Client: A cysteine sits in a loop of the site I want to bind, on a YkgJ family cysteine cluster protein from Candidatus Bathyarchaeota archaeon. My binder is a nanobody.

The target sequence is: MILASMSFKCQQCGKCCRDLVFRDHGILRGLTLLPEKTELFREEVIEPYLGSGKHPESVTFTILAYQLTETVCPHLAENMCKIYDNRPASCRQFPFSLDPDPDEGVLLGVDLNCPAAVELVNNCTGQIAFSDRDAAAKLFSLKQLAMKKPRQVWIYDLAQEKWVRYDSLD

The starting nanobody is: QLQLVESGGGLVQAGGSLRLSCTASGSSGYMGWFRQGPGKEREFVASIITSNGNTYYADSVKGRFTISRDNAKNTLYLQMNSLKSEDTAVYYCAAYTVDEDFIIKVHWGKGTRVTVSS

Predicted starting complex, target first:
Amino acid sequence: MILASMSFKCQQCGKCCRDLVFRDHGILRGLTLLPEKTELFREEVIEPYLGSGKHPESVTFTILAYQLTETVCPHLAENMCKIYDNRPASCRQFPFSLDPDPDEGVLLGVDLNCPAAVELVNNCTGQIAFSDRDAAAKLFSLKQLAMKKPRQVWIYDLAQEKWVRYDSLD
Amino acid sequence: QLQLVESGGGLVQAGGSLRLSCTASGSSGYMGWFRQGPGKEREFVASIITSNGNTYYADSVKGRFTISRDNAKNTLYLQMNSLKSEDTAVYYCAAYTVDEDFIIKVHWGKGTRVTVSS
Repeated sequence: MILASMSFKCQQCGKCCRDLVFRDHGILRGLTLLPEKTELFREEVIEPYLGSGKHPESVTFTILAYQLTETVCPHLAENMCKIYDNRPASCRQFPFSLDPDPDEGVLLGVDLNCPAAVELVNNCTGQIAFSDRDAAAKLFSLKQLAMKKPRQVWIYDLAQEKWVRYDSLD
Repeated sequence: QLQLVESGGGLVQAGGSLRLSCTASGSSGYMGWFRQGPGKEREFVASIITSNGNTYYADSVKGRFTISRDNAKNTLYLQMNSLKSEDTAVYYCAAYTVDEDFIIKVHWGKGTRVTVSS
């Protein structure tokens, strides 16, 4: 039996570049940016997202990831992404997201507000491949670290403008 | 292999209500309902992300249908209110799993029939 794999094909409708700031588990957060992609944005629209260390004030505290503070991506123009081939990891794994779970391993999230995502899941009878597995793996590993060391990982709440220890989230 | 069993289908008059259930043999991070009407292609109805409870609905059912989940029982529900003849279909439960190689697999139930009479 031959298993057919389908993959996400972006229709460049611009919907995923909007509503990027939302409340999650009691904190306000934006689009995740790995450090190598922060150059794509001005400093004024970037804040830290995840950090590692005993305290945020420690000299050994390390910022693991950043977040975009804008509700609409600055690179959205005429419903198209101006940097499509150079998108951040979060956008390269879209419409999917992965969350670690102690009992089940990996839990899948899907954004079905995207018309292309709806088409993909409606037409799939077997398997769906990620467009960029490396992007998905990098983001997942950060979440695994937070779950594994929740007293040493911190998340920056855009609303309070403060670091919150990961083990205190809902 | 993840098993999905739908129930709750039946005959109901237009304007009535029905509640569908789908019991899963294991956990899934994303679950949904699809339907296939007579002579039509299967279409999306509603979905839920189990980790945060976020829901999504097709435009044709917004305001009338409510998806929900009992995480303790691994059971997905679809509350269907203000039913129309156009809602007549076989309703399918779907669940998505991800393996260690980051391959997403789609699992389907056998379906439960809903008939809405005038």

Consultant: Every verdict on binding here comes from scoring predicted interfaces, so structures and outcomes alike are computed rather than measured. Numbering is sequential along each chain and follows no antibody scheme. Each variant is compared with the parent sequence, the best design up to that point.

Client: What is the expected effect of V98L/V106D on binding?

Consultant: Binder Val98 lies against target Leu98, Val106 and Leu108, while the binder's own Val106 touches target Cys124 and Ile128 and forms a backbone hydrogen bond with Gly126. The pair is expected to diminish binding. The new leucine reaches target Leu98 and Phe130, but the aspartate hardly makes contact and the backbone bond disappears. A charge beside nonpolar residues may be the problem, although neither replacement is tested alone.

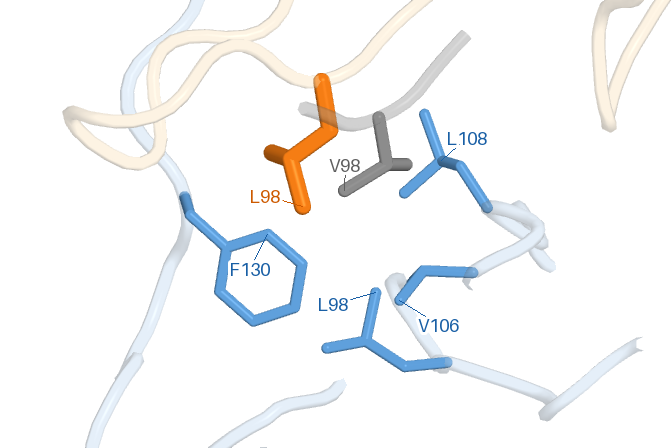
V98L is shown with the old side chain in gray, the new one in orange, and target Leu98, Val106, Leu108 and Phe130 in blue. Here and below, any dashes link polar atoms that lie close in one sampled model; some don't hold up in repeat predictions, and the text doesn't count them.

Client: Would Y96L be predicted to bind the target less well than the parent sequence?

Consultant: Binder Tyr96 rests on target Leu108 and Val121. The variant is predicted to bind better, so it becomes the parent sequence. Leucine keeps both contacts and adds target Val110, while binder Arg42 gains hydrogen bonds to target Asn122. A smaller side chain with no hydroxyl probably fits this hydrophobic patch more comfortably.

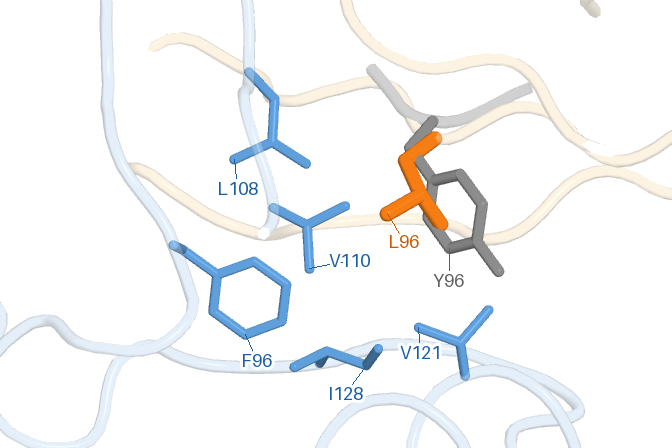
Y96L is shown with target Phe96, Leu108, Val110, Val121 and Ile128.

Client: Might I49Y be expected to bind more poorly?

Consultant: Binder Ile49 touches target Gly109 and Val110. Predicted binding is similar, and the parent sequence stays. Tyrosine lies against target Leu108 and Gly109 and hydrogen bonds to Asp99. That bond may merely replace the ones both groups would make with water.

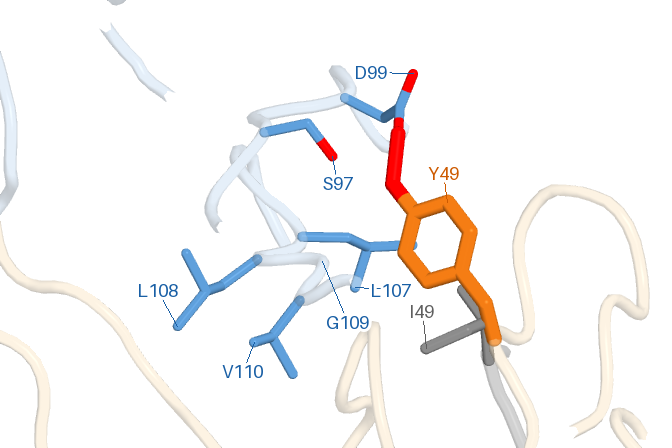
I49Y is shown with target Asp99, Leu108, Gly109 and Val110.

Client: What is E100W/I103E expected to do to binding?

Consultant: Binder Glu100 only grazes target Arg133, and binder Ile103 leans on target Gln127. The pair is expected to weaken binding and is dropped. Tryptophan finds no stable partner, while the new glutamate still touches Gln127. Losing an acid near the arginine, or a strand-favoring isoleucine, could be costly, but the contacts do not settle the cause.

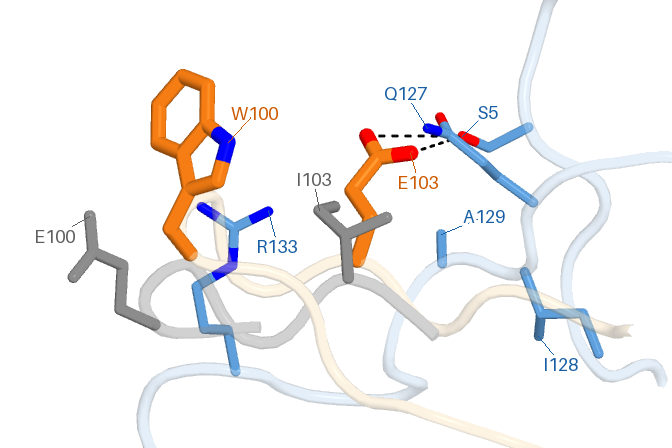
E100W/I103E is shown with target Gln127, Ile128, Ala129 and Arg133.

Client: Would I103L be predicted to bind less well than the parent sequence?

Consultant: This replaces the same isoleucine beside target Gln127. It is predicted to bind about as well and is not carried forward. Leucine keeps that contact and adds target Ala129, and binder Val106 picks up target Val121. The extra contacts seem too peripheral to matter.

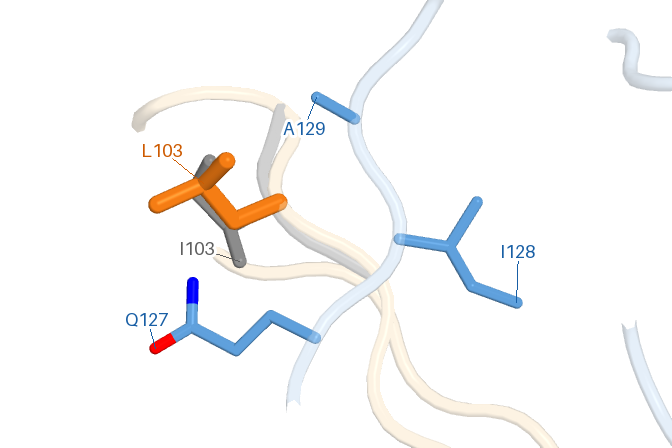
I103L is shown with target Gln127, Ile128 and Ala129.

Client: Might S47I/F102I be expected to bind more poorly?

Consultant: Binder Ser47 just brushes target Leu112, while binder Phe102 spreads over target Leu98, Phe130, Arg133, Ala136 and Ala137. Far poorer binding is expected, so the parent sequence stands. Binder Ile47 presses on Leu112, and binder Ile102 loses Arg133 and Ala136. Binder Arg42, Ile49 and Tyr56 each lose a contact too. Extra bulk at position 47 may disturb that side of the interface, though the two replacements are not separated.

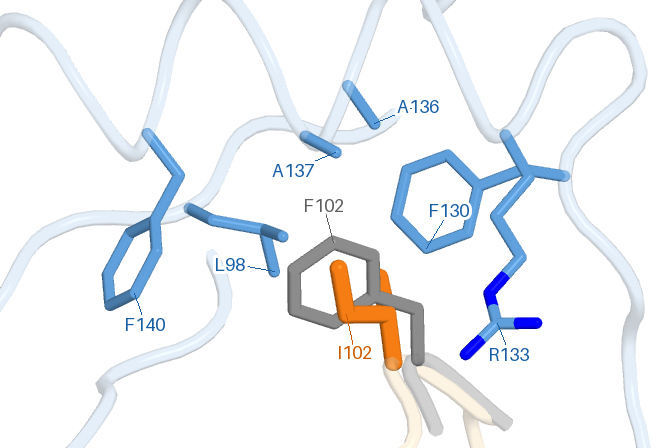
F102I is shown with target Leu98, Phe130, Arg133, Ala136, Ala137 and Phe140.

Client: In short, what is the expected effect of Y56S?

Consultant: Binder Tyr56 covers the target loop of Asp111, Leu112 and Asn113. Essentially no effect on binding is expected, and tyrosine stays. Serine gives up that packing for a hydrogen bond to Asn113, which may be a roughly even trade.

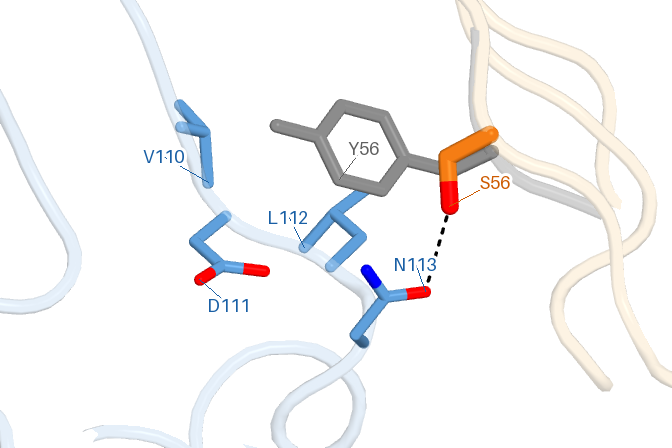
Y56S is shown with target Val110, Asp111, Leu112 and Asn113.

Client: Is I104F predicted to bind less well than the parent sequence?

Consultant: Binder Ile104 nestles among target Phe96, Leu108, Ile128 and Phe130, with a backbone hydrogen bond to Ile128. The variant is predicted to bind far less well and is set aside. Phenylalanine keeps all those contacts, and only the hydrogen bond from binder Ser27 to target Glu104 goes, so the contacts explain little. The ring is plausibly too large or too rigid for this pocket.

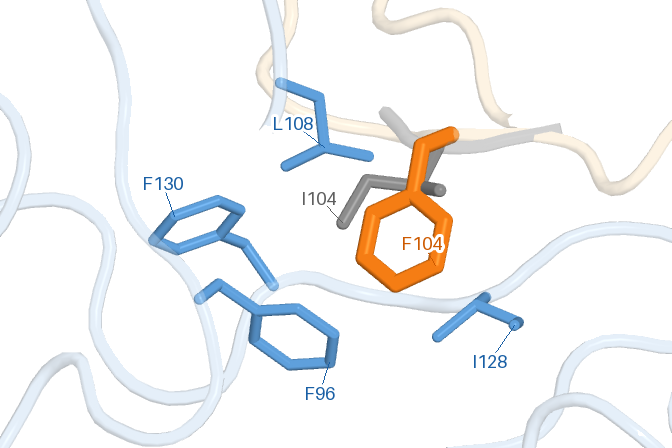
I104F is shown with target Phe96, Leu108, Ile128 and Phe130.

Client: Might S28A/K105Y be expected to bind more poorly?

Consultant: Binder Ser28 scarcely reaches target Leu107, and binder Lys105 lies along target Gln127. Far better binding is predicted, and both replacements enter the parent sequence. Alanine has no lasting contact and tyrosine still meets Gln127, while binder Ser27 and Ile49 lose contacts, so the gain has no evident source. A flat ring may cover the glutamine better than a flexible lysine does, but neither replacement can be credited alone.

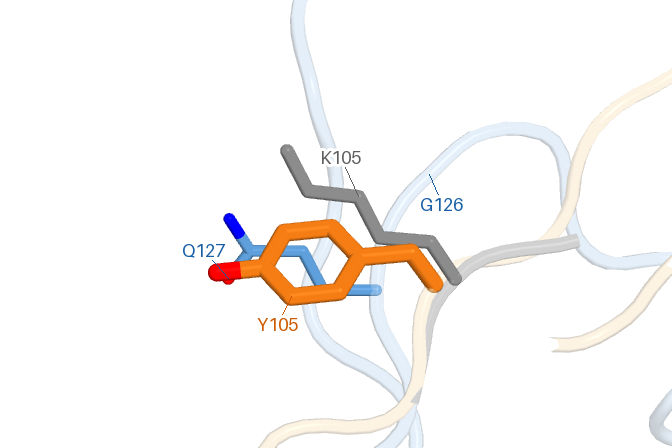
K105Y is shown with target Gly126 and Gln127.

Client: What effect is expected from L96V?

Consultant: Binder Leu96 now touches target Leu108 and Val121. The replacement is expected to diminish binding, so leucine remains. Valine holds Leu108 but loses Val121, probably because it is too short. Together with the tyrosine result, this suggests a space suited to a medium-sized hydrophobic residue.

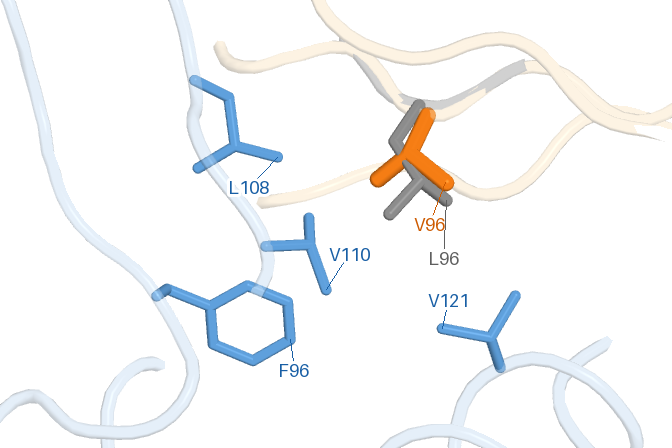
L96V is shown with target Phe96, Leu108, Val110 and Val121.

Client: Would E100Y be expected to bind less well than the parent sequence?

Consultant: Binder Glu100 makes only glancing contact with target Arg133. The variant is predicted to bind about as well and is not kept. Tyrosine also only skims that arginine, suggesting that the position faces mostly solvent and does not need its charge.

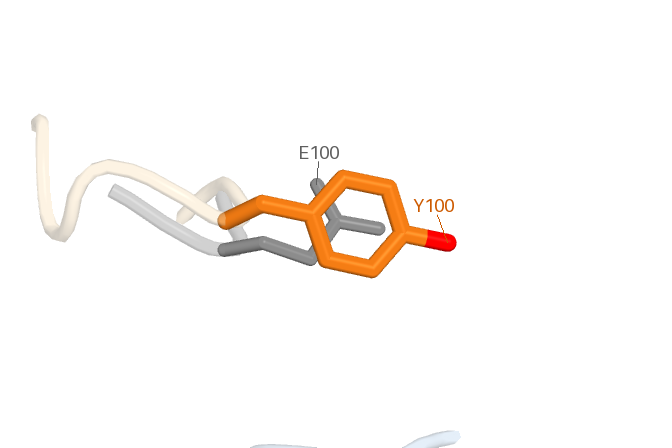
E100Y is shown with no target residue close enough to be drawn.

Client: Might Y30V be predicted to bind more poorly?

Consultant: Binder Tyr30 sits against target Val110 and Leu112. Better binding is expected, and valine joins the parent sequence. It lies along target Leu108, Gly109 and Val110, while binder Ser27 regains its bond to target Glu104 and binder Ile49 returns to target Gly109. Glycine has no side chain, so a compact partner may let this target strand sit closer.

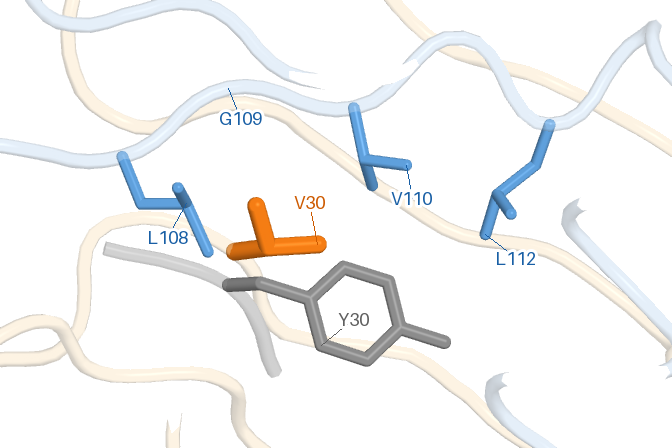
Y30V is shown with target Leu108, Gly109, Val110 and Leu112.

Client: For my report, what is the expected effect of F102R?

Consultant: Binder Phe102 currently contacts target Leu98, Phe130, Arg133, Ala137 and Phe140. No real change in binding is expected, and phenylalanine stays. Arginine loses the last two contacts but adds target Val106. Its long hydrocarbon stem may supply some packing while the charged tip stays in water.

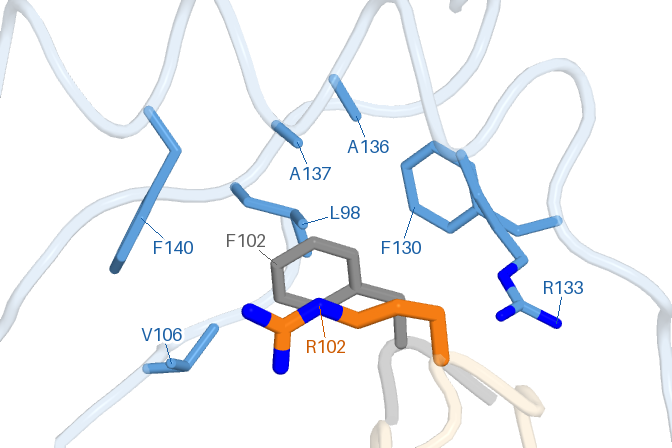
F102R is shown with target Leu98, Val106, Phe130, Arg133, Ala137 and Phe140.

Client: Would S27R/I49V be predicted to bind less well than the parent sequence?

Consultant: Binder Ser27 hydrogen bonds to target Glu104, and binder Ile49 touches target Gly109. The variant is predicted to bind about as well, so neither replacement is adopted. Arginine trades the hydrogen bond for salt bridges to target Asp101 and Asp103, and valine keeps Gly109. Surface salt bridges often barely repay the cost of shedding water and fixing a flexible side chain, which may apply here.

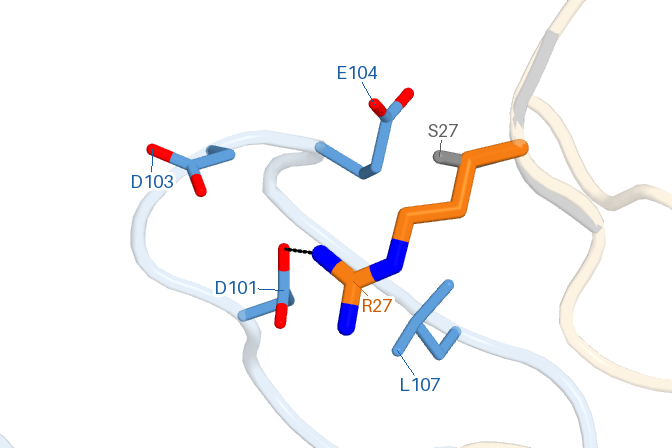
S27R is shown with target Asp101, Asp103, Glu104 and Leu107.

Client: Might I49L/Y56F be expected to bind more poorly?

Consultant: Binder Ile49 meets target Gly109, and binder Tyr56 lies over target Asp111, Leu112 and Asn113. Similar binding is expected, leaving the parent sequence unchanged. Both new residues keep those contacts, although binder Ser27 and Ser51 lose hydrogen bonds to target Glu104 and Asp99, respectively. Those bonds and the tyrosine hydroxyl appear to contribute little.

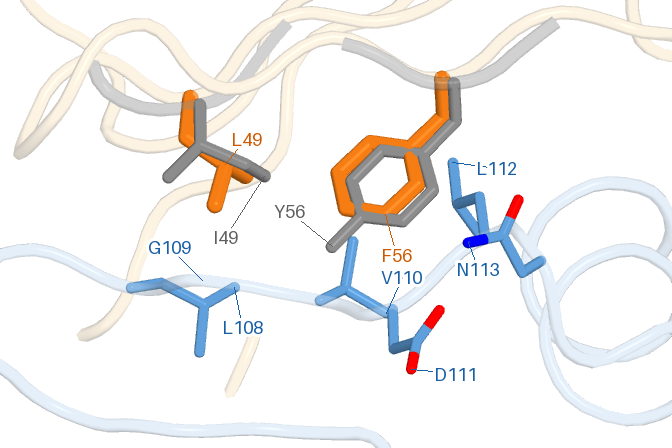
I49L/Y56F is shown with target Gly109, Asp111, Leu112 and Asn113.

Client: What is F102L/I103T predicted to do to binding?

Consultant: Binder Phe102 spans the target patch around Leu98 and Phe130, and binder Ile103 adjoins target Gln127. The pair is expected to have no appreciable effect and is not retained. Leucine keeps target Leu98, Phe130 and Arg133 but loses Ala137 and Phe140, so reaching along that helix seems optional. Threonine still touches Gln127, perhaps because it branches much as isoleucine does.

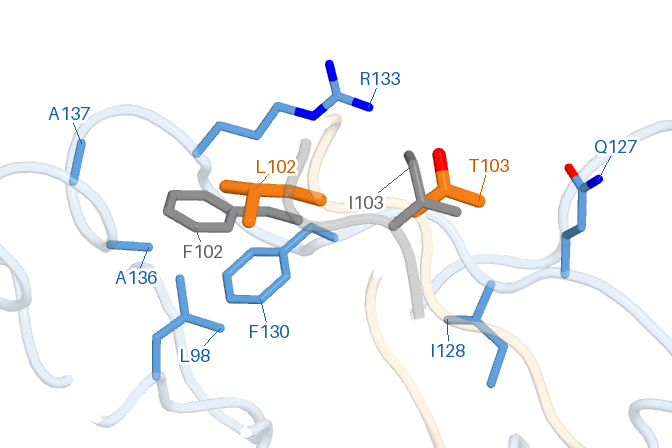
F102L/I103T is shown with target Leu98, Gln127, Phe130, Arg133 and Ala137.

Client: Is F102G expected to bind less well than the parent sequence?

Consultant: This removes the whole binder side chain that touches target Leu98, Phe130, Arg133, Ala137 and Phe140. The variant is predicted to bind about as well, and the parent sequence stays. Glycine only brushes target Ile128, Phe130 and Arg133, so the ring apparently adds little despite its broad contact. That casts suspicion on S47I in the earlier S47I/F102I variant, without proving it responsible.

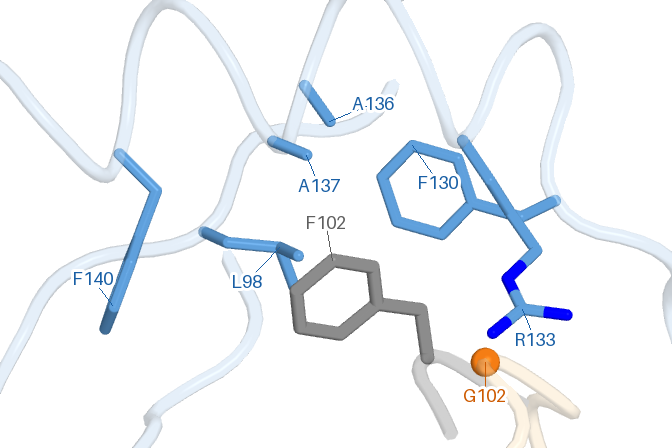
F102G is shown with target Leu98, Phe130, Arg133, Ala137 and Phe140.

Client: Which design comes out best overall?

Consultant: It is S28A/Y30V/Y96L/K105Y, which is predicted to bind far better than the starting nanobody and has a confidently modelled interface.

Its sequence is: QLQLVESGGGLVQAGGSLRLSCTASGSAGVMGWFRQGPGKEREFVASIITSNGNTYYADSVKGRFTISRDNAKNTLYLQMNSLKSEDTAVYYCAALTVDEDFIIYVHWGKGTRVTVSS

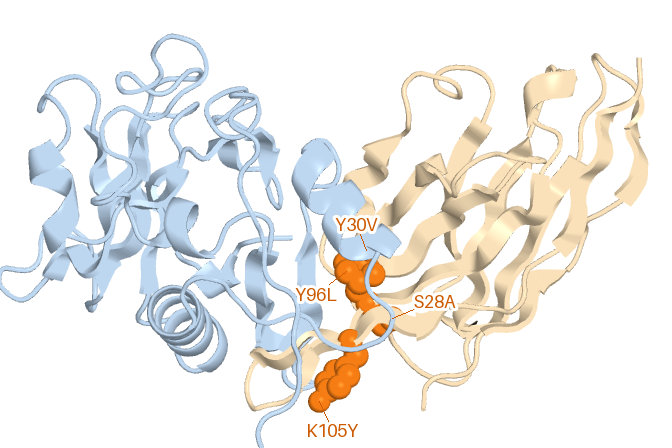
The whole final complex is shown with the target in pale blue, the binder in pale orange, and the side chains that differ from the start as orange spheres.

Client: What does this target want from a binder?

Consultant: The predictions favor well-sized aliphatic side chains on the hydrophobic surface around target Leu108: valine at binder position 30, leucine at 96 and isoleucine at 104. Backbone hydrogen bonds from binder Ile104 and Val106 to target Ile128 and Gly126 appear to anchor the neighboring loop. Binder Val98 and Val106 are best retained, and Ala28 and Tyr105 are favored as a pair.

The predictions argue against tyrosine at binder position 30 or 96, valine at 96 and phenylalanine at 104. The combinations V98L/V106D, E100W/I103E and especially S47I/F102I are also disfavored. Binder positions 27, 49, 56 and 102 tolerate varied side chains, and new hydrogen bonds or salt bridges there bring no predicted gain. Fit on the central hydrophobic surface seems to matter more than extra contacts around it.